Scientist: A leucine stands out on this target, an RNA-directed DNA polymerase, in a helical hydrophobic patch bordered by charged side chains. We start from a 72-residue minibinder.

The target sequence is: MSAVTASIAASGSILDPVRALQHALYRAAKADPGRRFHALRDKVFRRDVLWRAWVAVRRNDGAPGIDRTTLDQVEQYGVTRLLDELADELKTGRYRPLPARRVFIPKPDSSELRPLAIPAVRDRIVQAAVKIVLEPVFEASSCRAASGSARNVRRTTPCRSSSRSPGGAGGG

The starting binder is: MEDLLEILDDEELREEYKKLLKERNEYAKKNGVDEKNSFFSYVAAFYELMAKQGKEIREKYMKKLDEYFKNL

Predicted structure:
């Protein structure tokens, strides 16, 4: 049982509209496994979804991105104000992410450096909102064999193994 | 903005991902939604790709995607 499925099943409160949305998306995807979910963009810019995304980003407490905007500065600017601006940009198609700030930090117990890409806080909020909306759809749609609810499809395409020989004889 | 493409270190998966992304961008354009090359399209195509894979491949790359989101 995936964490998304367990979380959806545990939510029974209509007072949590984001959980209710996720449950509805899960059920819709389960009922129609062939559905392409192109109309979900309007769910991403819902204020309650963006707020939940902000909470997740704030909890992670990450460093600022290329615009140097900190989480504290977002709070000083006004979280609701920022989310309204983001929603409007997303709704009108004007939202454009900034490049992530690339930094190099040491690996634990090593002298090697690893790259770390740090998106702007506003972009992290959008990315988290996209995850909130799409994750239940993915969980419902992954591995559509006999466990799915779609009944009018022949069972000629079961979920396949983890491996397609990764390029074995395909060398060069 | 092909960070998700970099997660896919398998050439077959990369090619299928690019195909799914192209189809999704065409749908967005056809429906009057300016979503081409958006993060929504990148993530939706990634999930769609994973939904077509077997459990082991799906778990491997969903773990990498989860790590990407955790570094936000």
């Amino acid at each position: 049982m995936s964490a998304v499925t367990a979380s959806i099943a545990a939510s029974g409160s209509i007072l949590d509209p984001v959980r209710a949305l996720q449950h509805a998306l899960y059920r819709a995807a389960k009922a129609d496994p062939g559905r392409r979910f192109h109309a979900l963009r309007d769910k991403v810019f819902r204020r309650d979804v963006l707020w939940r995304a902000w909470v997740a980003v704030r909890r992670n407490d990450g460093a600022p991105g290329i615009d140097r905007t900190t989480l504290d500065q977002v709070e000083q600017y006004g979280v609701t104000r920022l989310l309204d601006e983001l929603a409007d940009e997303l709704k009108t198609g004007r939202y454009r992410p900034l490049p992530a700030r690339r930094v190099f930090i040491p690996k634990p117990d090593s002298s090697e450096l690893r790259p770390l890409a740090i998106p702007a806080v506003r972009d992290r909020i959008v990315q988290a909102a996209v995850k909130i909306v799409l994750e239940p759809v993915f969980e419902a749609s992954s591995c559509r064999a006999a466990s799915g609810s779609a009944r009018n499809v022949r069972r000629t395409t079961p979920c396949r193994s983890s491996s397609r020989s990764p390029g074995g004889a395909g060398g060069g | 903005m092909e960070d998700l493409l970099e997660i896919l270190d398998d050439e077959e998966l990369r090619e299928e991902y690019k195909k799914l992304l192209k189809e999704r961008n065409e749908y967005a354009k056809k429906n009057g939604v300016d979503e081409k090359n958006s993060f929504f399209s990148y993530v939706a195509a990634f999930y769609e790709l994973m939904a077509k894979q077997g459990k082991e491949i799906r778990e491997k790359y969903m773990k990498k995607l989860d790590e990407y989101f955790k570094n936000l």

Colleague: That leucine is target L134, and the binder's third helix lies across it. The structures and outcomes here are all computed, with binding predicted from a modelled interface rather than measured.

Scientist: What does the binder mutation F39M do?

Colleague: Predicted affinity decreases. In the third helix, F39 rests against target Q127 and V130. Methionine keeps Q127 but trades V130 for P97 and V126. The binder shifts, and its E23 loses a salt bridge to target R36. A flat ring may fit here better than a flexible chain.

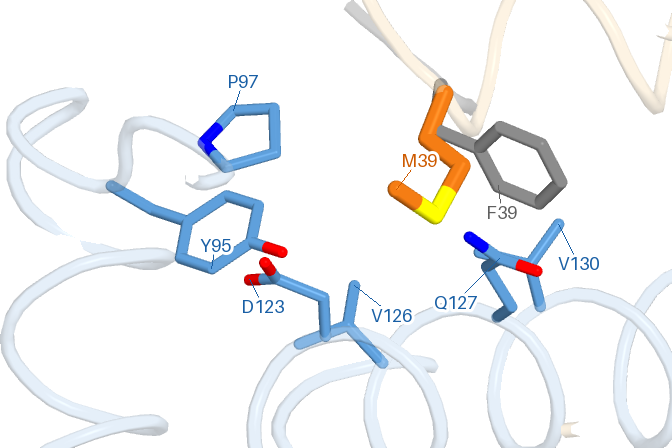
Binder F39M is shown near target P97, V126, Q127 and V130, with the old side chain gray, the new one orange and target residues blue. Each close-up shows one of several predicted models, with close polar atoms joined by dashes; a bond that most other predictions lack is treated as absent in the text.

Scientist: What about F40M with M62I?

Colleague: Computed binding goes down sharply. F40, in the third helix, nestles among target L40, V44, V130 and L134, while M62, in the fourth, meets target F138. The variant cannot be placed reliably, and either mutation could be responsible.

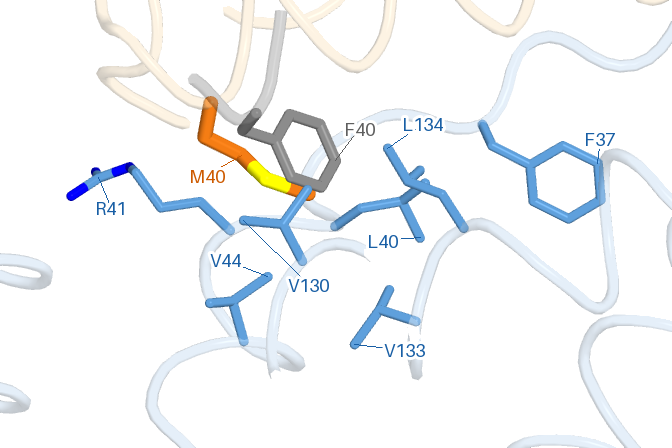
Binder F40M is shown with target L40, V44, V130 and L134.

Scientist: And F40M with Y68L?

Colleague: This variant is expected to be a much weaker binder, again with no dependable structure. Besides removing the F40 ring, it takes away the fourth-helix tyrosine that hydrogen bonds to target Q127, something a leucine side chain cannot do. The shared F40M is suspect, but it is not isolated.

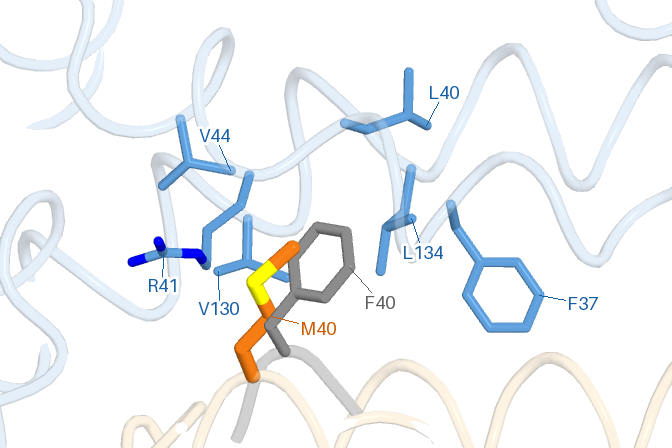
Binder F40M is shown among target F37, L40, V44 and L134.

Scientist: How do L8I and D66R fare together?

Colleague: Predicted affinity increases, and this becomes the running best. Neither position 8, in a loop, nor 66, in the fourth helix, touches the target consistently before or after. The pose shifts and binder A44 eases away from target L134. The contacts don't explain the gain, so an indirect effect on the binder's shape or charge is only a guess.

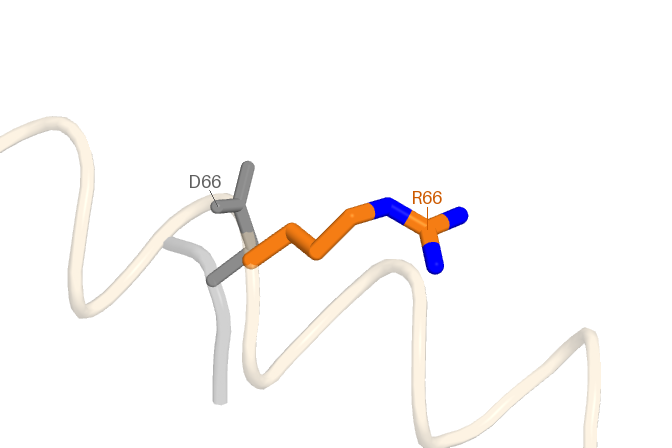
Binder D66R is shown with no target residue close enough to draw.

Scientist: On that background, what happens with Y27K?

Colleague: It is predicted to bind worse. In the running best, this second-helix tyrosine leans on target H38 and hydrogen bonds to it. Lysine gives up both and brings a positive charge near target R36, which probably repels it. Binder M50 and R58 also lose contact with target F138.

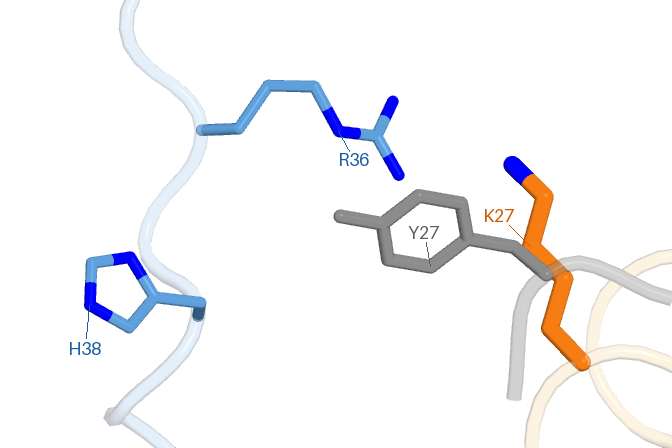
Binder Y27K is shown beside target R36 and H38.

Scientist: What about F39N with F40L?

Colleague: Computed binding drops a long way, and the variant's placement is uncertain. These neighboring rings cover target Q127, V130 and L134, with F40 now reaching F37 and R41 too. Polar asparagine and smaller leucine would presumably bury less hydrophobic surface, though their effects can't be separated.

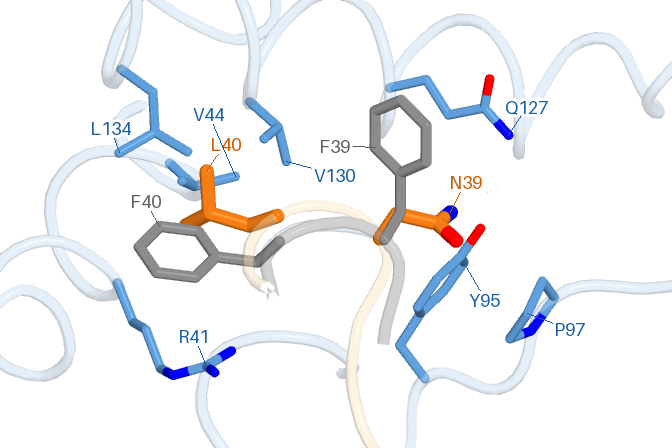
Binder F39N and F40L are laid onto the earlier pose near target V44, Q127, V130 and L134.

Scientist: And E2D with L72T, at opposite ends of the binder?

Colleague: Predicted affinity decreases greatly. E2 only grazes target R102, and aspartate makes no lasting contact. The terminal L72 lies against target R124, Q127 and A128. Threonine keeps R124 and finds P119 but leaves the others, and its backbone hydrogen bond moves from target N60 to R124. The binder shifts, breaking Y68's bond to Q127. The smaller terminal residue seems the likelier cause, but that is an inference.

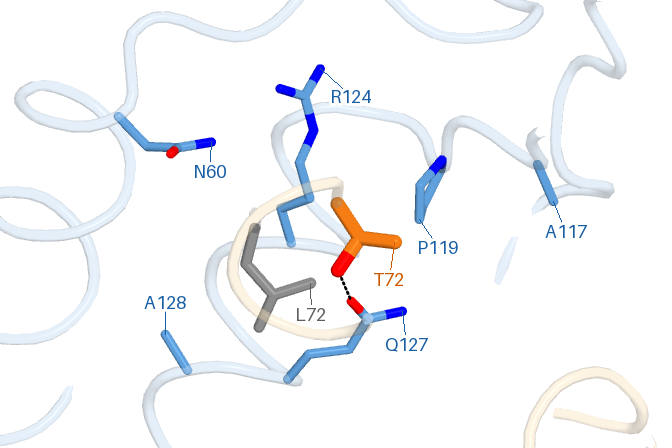
Binder L72T is shown with target N60, P119, R124, Q127 and A128.

Scientist: What comes of F40Y with F69R?

Colleague: The variant is predicted to bind far worse, with no trustworthy pose. Tyrosine adds a hydroxyl to a ring in largely hydrophobic surroundings. F69, in the fourth helix, lies along target K131, where arginine would put like charges together. Either could be costly.

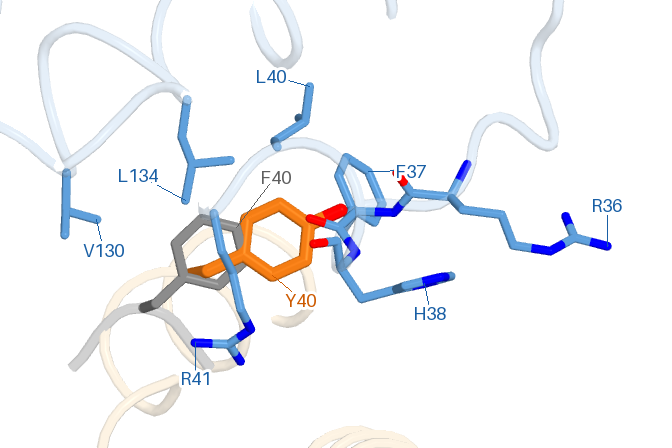
Binder F40Y is laid onto the earlier pose near target F37, L40, V130 and L134.

Scientist: How about D3E with Y27D?

Colleague: Computed binding goes up, making this the new running best. In the first helix, the longer glutamate turns a glancing touch on target A117 into real contact. Aspartate 27 only brushes target H38, but binder N31 now settles against that histidine. A negative charge may suit the neighborhood of target R36, although no salt bridge appears there and neither mutation can take sole credit.

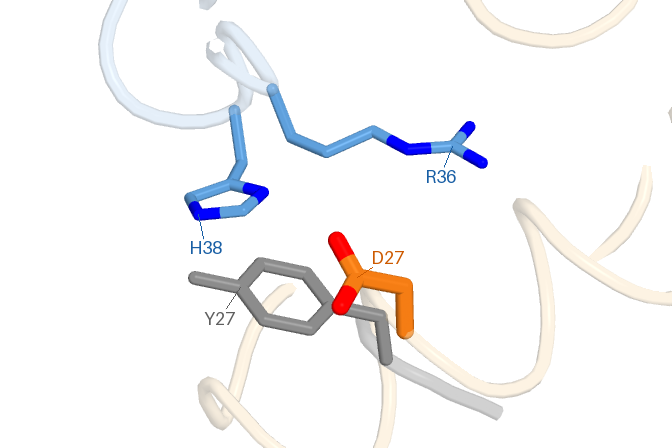
Binder Y27D is shown beside target R36 and H38.

Scientist: From there, what do D27R and L72M do?

Colleague: They are expected to make a much weaker binder. Arginine hydrogen bonds to target H38 but presses against the like-charged R36. Methionine keeps leucine's contacts with target R124, Q127 and A128, yet the pose shifts, separating binder Y68 from Q127 and breaking binder N71's backbone bond to target N60. Repulsion at position 27 would agree with Y27K, though L72M may contribute.

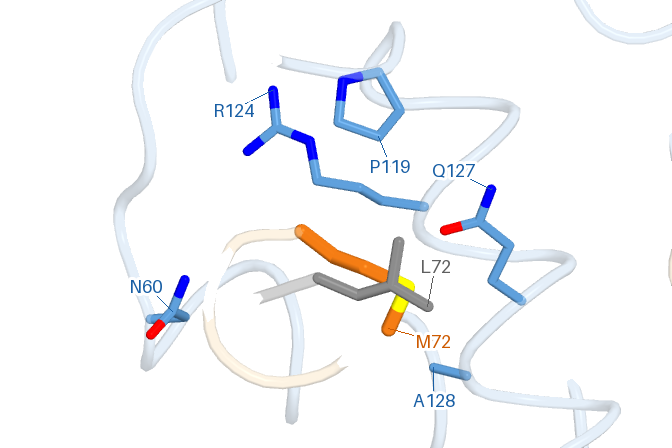
Binder L72M is shown with target N60, R124, Q127 and A128.

Scientist: What about F40R alone?

Colleague: Predicted affinity falls steeply, and no convincing complex emerges. Here the loss belongs to a single mutation. Arginine replaces the ring enclosed by target L40, V44, V130 and L134, and burying a charge there, next to target R41, is probably very unfavorable.

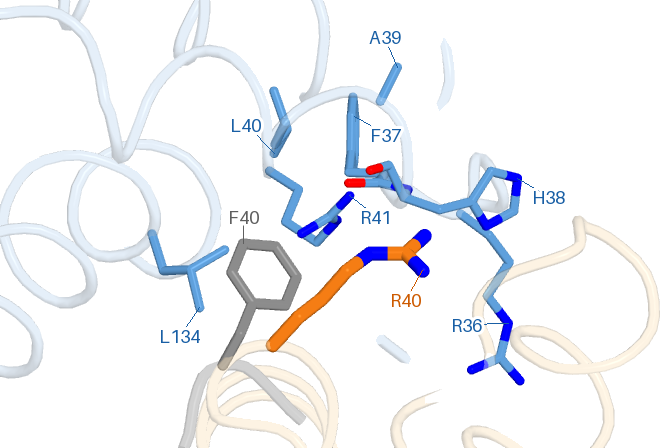
Binder F40R is laid onto the earlier pose near target F37, L40, R41 and L134.

Scientist: And K52Y with M62I?

Colleague: This pair is predicted to bind much worse. K52, in the third helix, has no regular partner, and tyrosine merely skims target A145. Isoleucine loses M62's contact with target F138, perhaps because the branched chain has less reach. The binder moves, and its V33 leaves target R41. A new salt bridge from binder D27 to target R36 doesn't compensate.

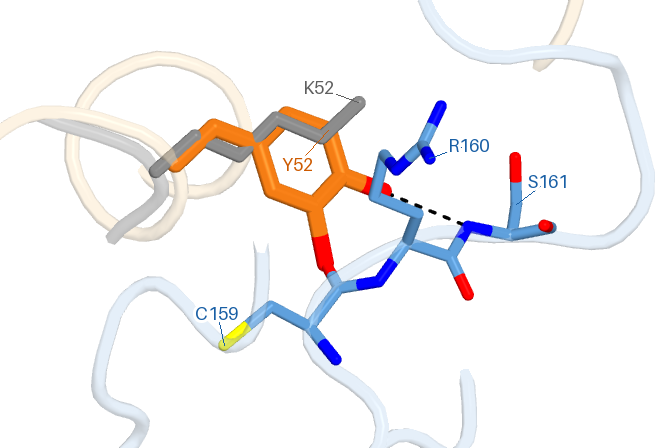
Binder K52Y is shown near target C159, R160 and S161, with the old binder laid onto the new pose.

Scientist: What happens with E48Q and K70M?

Colleague: Computed binding goes down substantially. E48, in the third helix, forms a salt bridge with target R36 that neutral glutamine cannot keep. In the fourth helix, K70's backbone hydrogen bonds to target N60, whereas methionine hardly reaches it, and N71's bond is lost as the pose shifts. D27 pairs with R36 instead, without rescuing the variant. Either loss may matter.

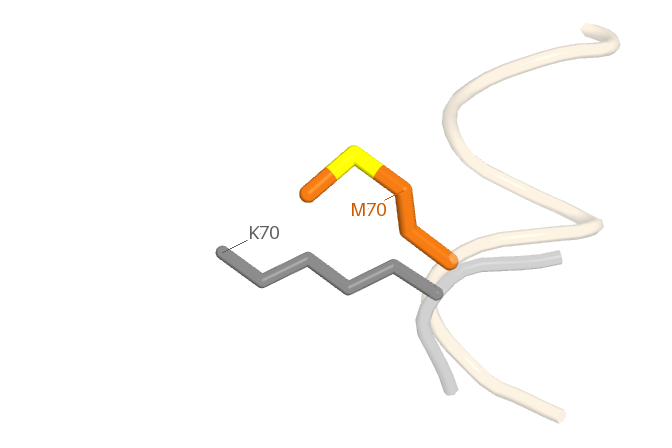
Binder K70M is shown with no target residue near enough to draw.

Scientist: How does F40M fare with Y47W?

Colleague: A far weaker binder is expected, and its position is unresolved. Y47, in the third helix, spans target L134, E135 and F138. Tryptophan might be too bulky there, but F40M accompanies another large loss, so this says little about tryptophan itself.

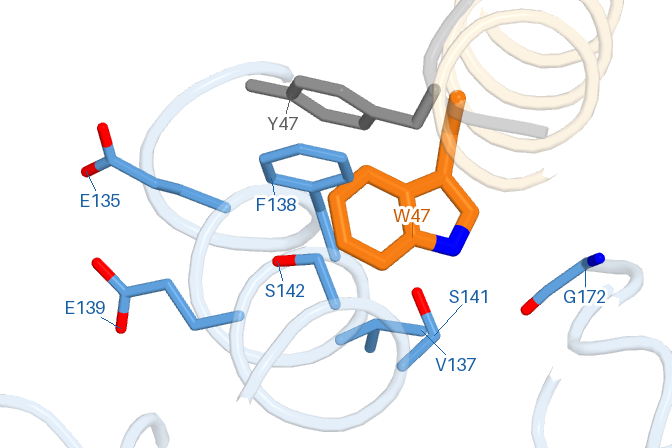
Binder Y47W is laid onto the earlier pose near target E135, V137 and F138.

Scientist: What about E35T with F69E?

Colleague: Predicted affinity decreases markedly, with no reliable arrangement of the chains. E35, in a loop, has no consistent contact in the running best. Glutamate at 69 might seem a natural partner for target K131, but the phenylalanine may be valuable for covering that lysine's hydrocarbon stem. That would also fit F69R, though neither is tested alone.

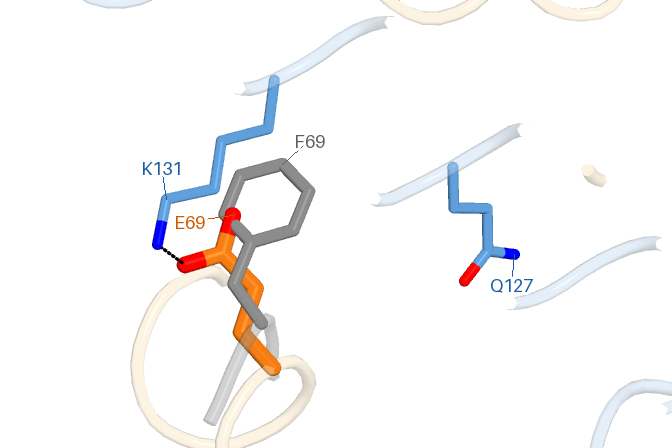
Binder F69E is shown with target Q127 and K131.

Scientist: And A44V?

Colleague: It is predicted to bind better and becomes the running best. This third-helix alanine scarcely reaches target L134, while valine fits against both L134 and F37. Its extra methyl groups probably fill spare hydrophobic space. As the pose adjusts, binder M1 meets target Q127, and binder Y47 leaves target E135.

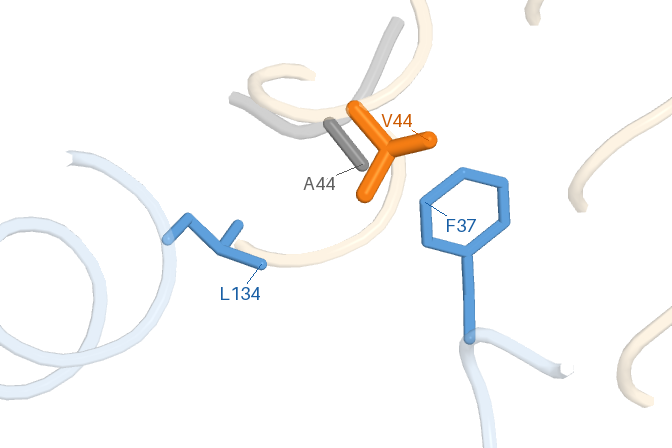
Binder A44V is shown with target F37 and L134.

Scientist: What do Y68E and K70R do?

Colleague: Computed binding goes down heavily. Y68 both rests on target Q127 and hydrogen bonds to it, but glutamate only grazes target A117. Position 70 stays marginal, lightly touching target N60 and now Q127. The binder adopts a different pose, plausibly from losing the tyrosine anchor, though K70R could share the blame.

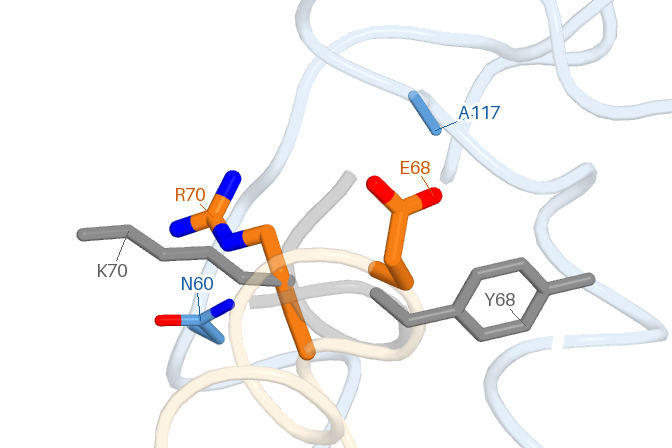
Binder Y68E and K70R are shown near target N60 and A117, with the old binder laid onto the new pose.

Scientist: Which design comes out best overall?

Colleague: The one carrying D3E, L8I, Y27D, A44V and D66R. It is predicted to bind far better than the start, and its interface is modelled with confidence.

Its sequence is: MEELLEIIDDEELREEYKKLLKERNEDAKKNGVDEKNSFFSYVVAFYELMAKQGKEIREKYMKKLREYFKNL

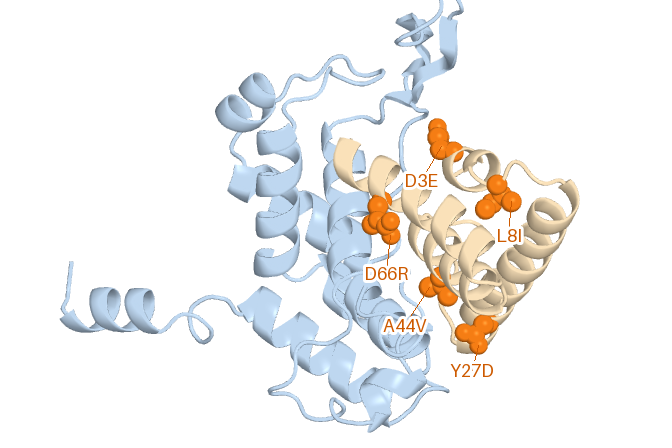
The final complex shows the target in pale blue and the binder in pale orange, with side chains that differ from the start as orange spheres.

Scientist: So what does this target want from a binder?

Colleague: The predictions favor a hydrophobic third-helix face over target F37, L40, V44, V130 and L134. That means phenylalanines at binder 39 and 40, and valine rather than alanine at 44, each supported by a single-mutation comparison. Binder V43 completes that face, while Y47 and M62 cover target F138.

With less certainty, since the evidence comes from paired mutations, they favor binder Y68 bonding to target Q127, F69 along target K131, and L72 against target R124, Q127 and A128. Near the target's positive R36, acidic side chains at binder 27 and 48 appear suitable. The things to avoid are positive charge at 27, charge at 40, and probably smaller or polar replacements for the aromatic anchors.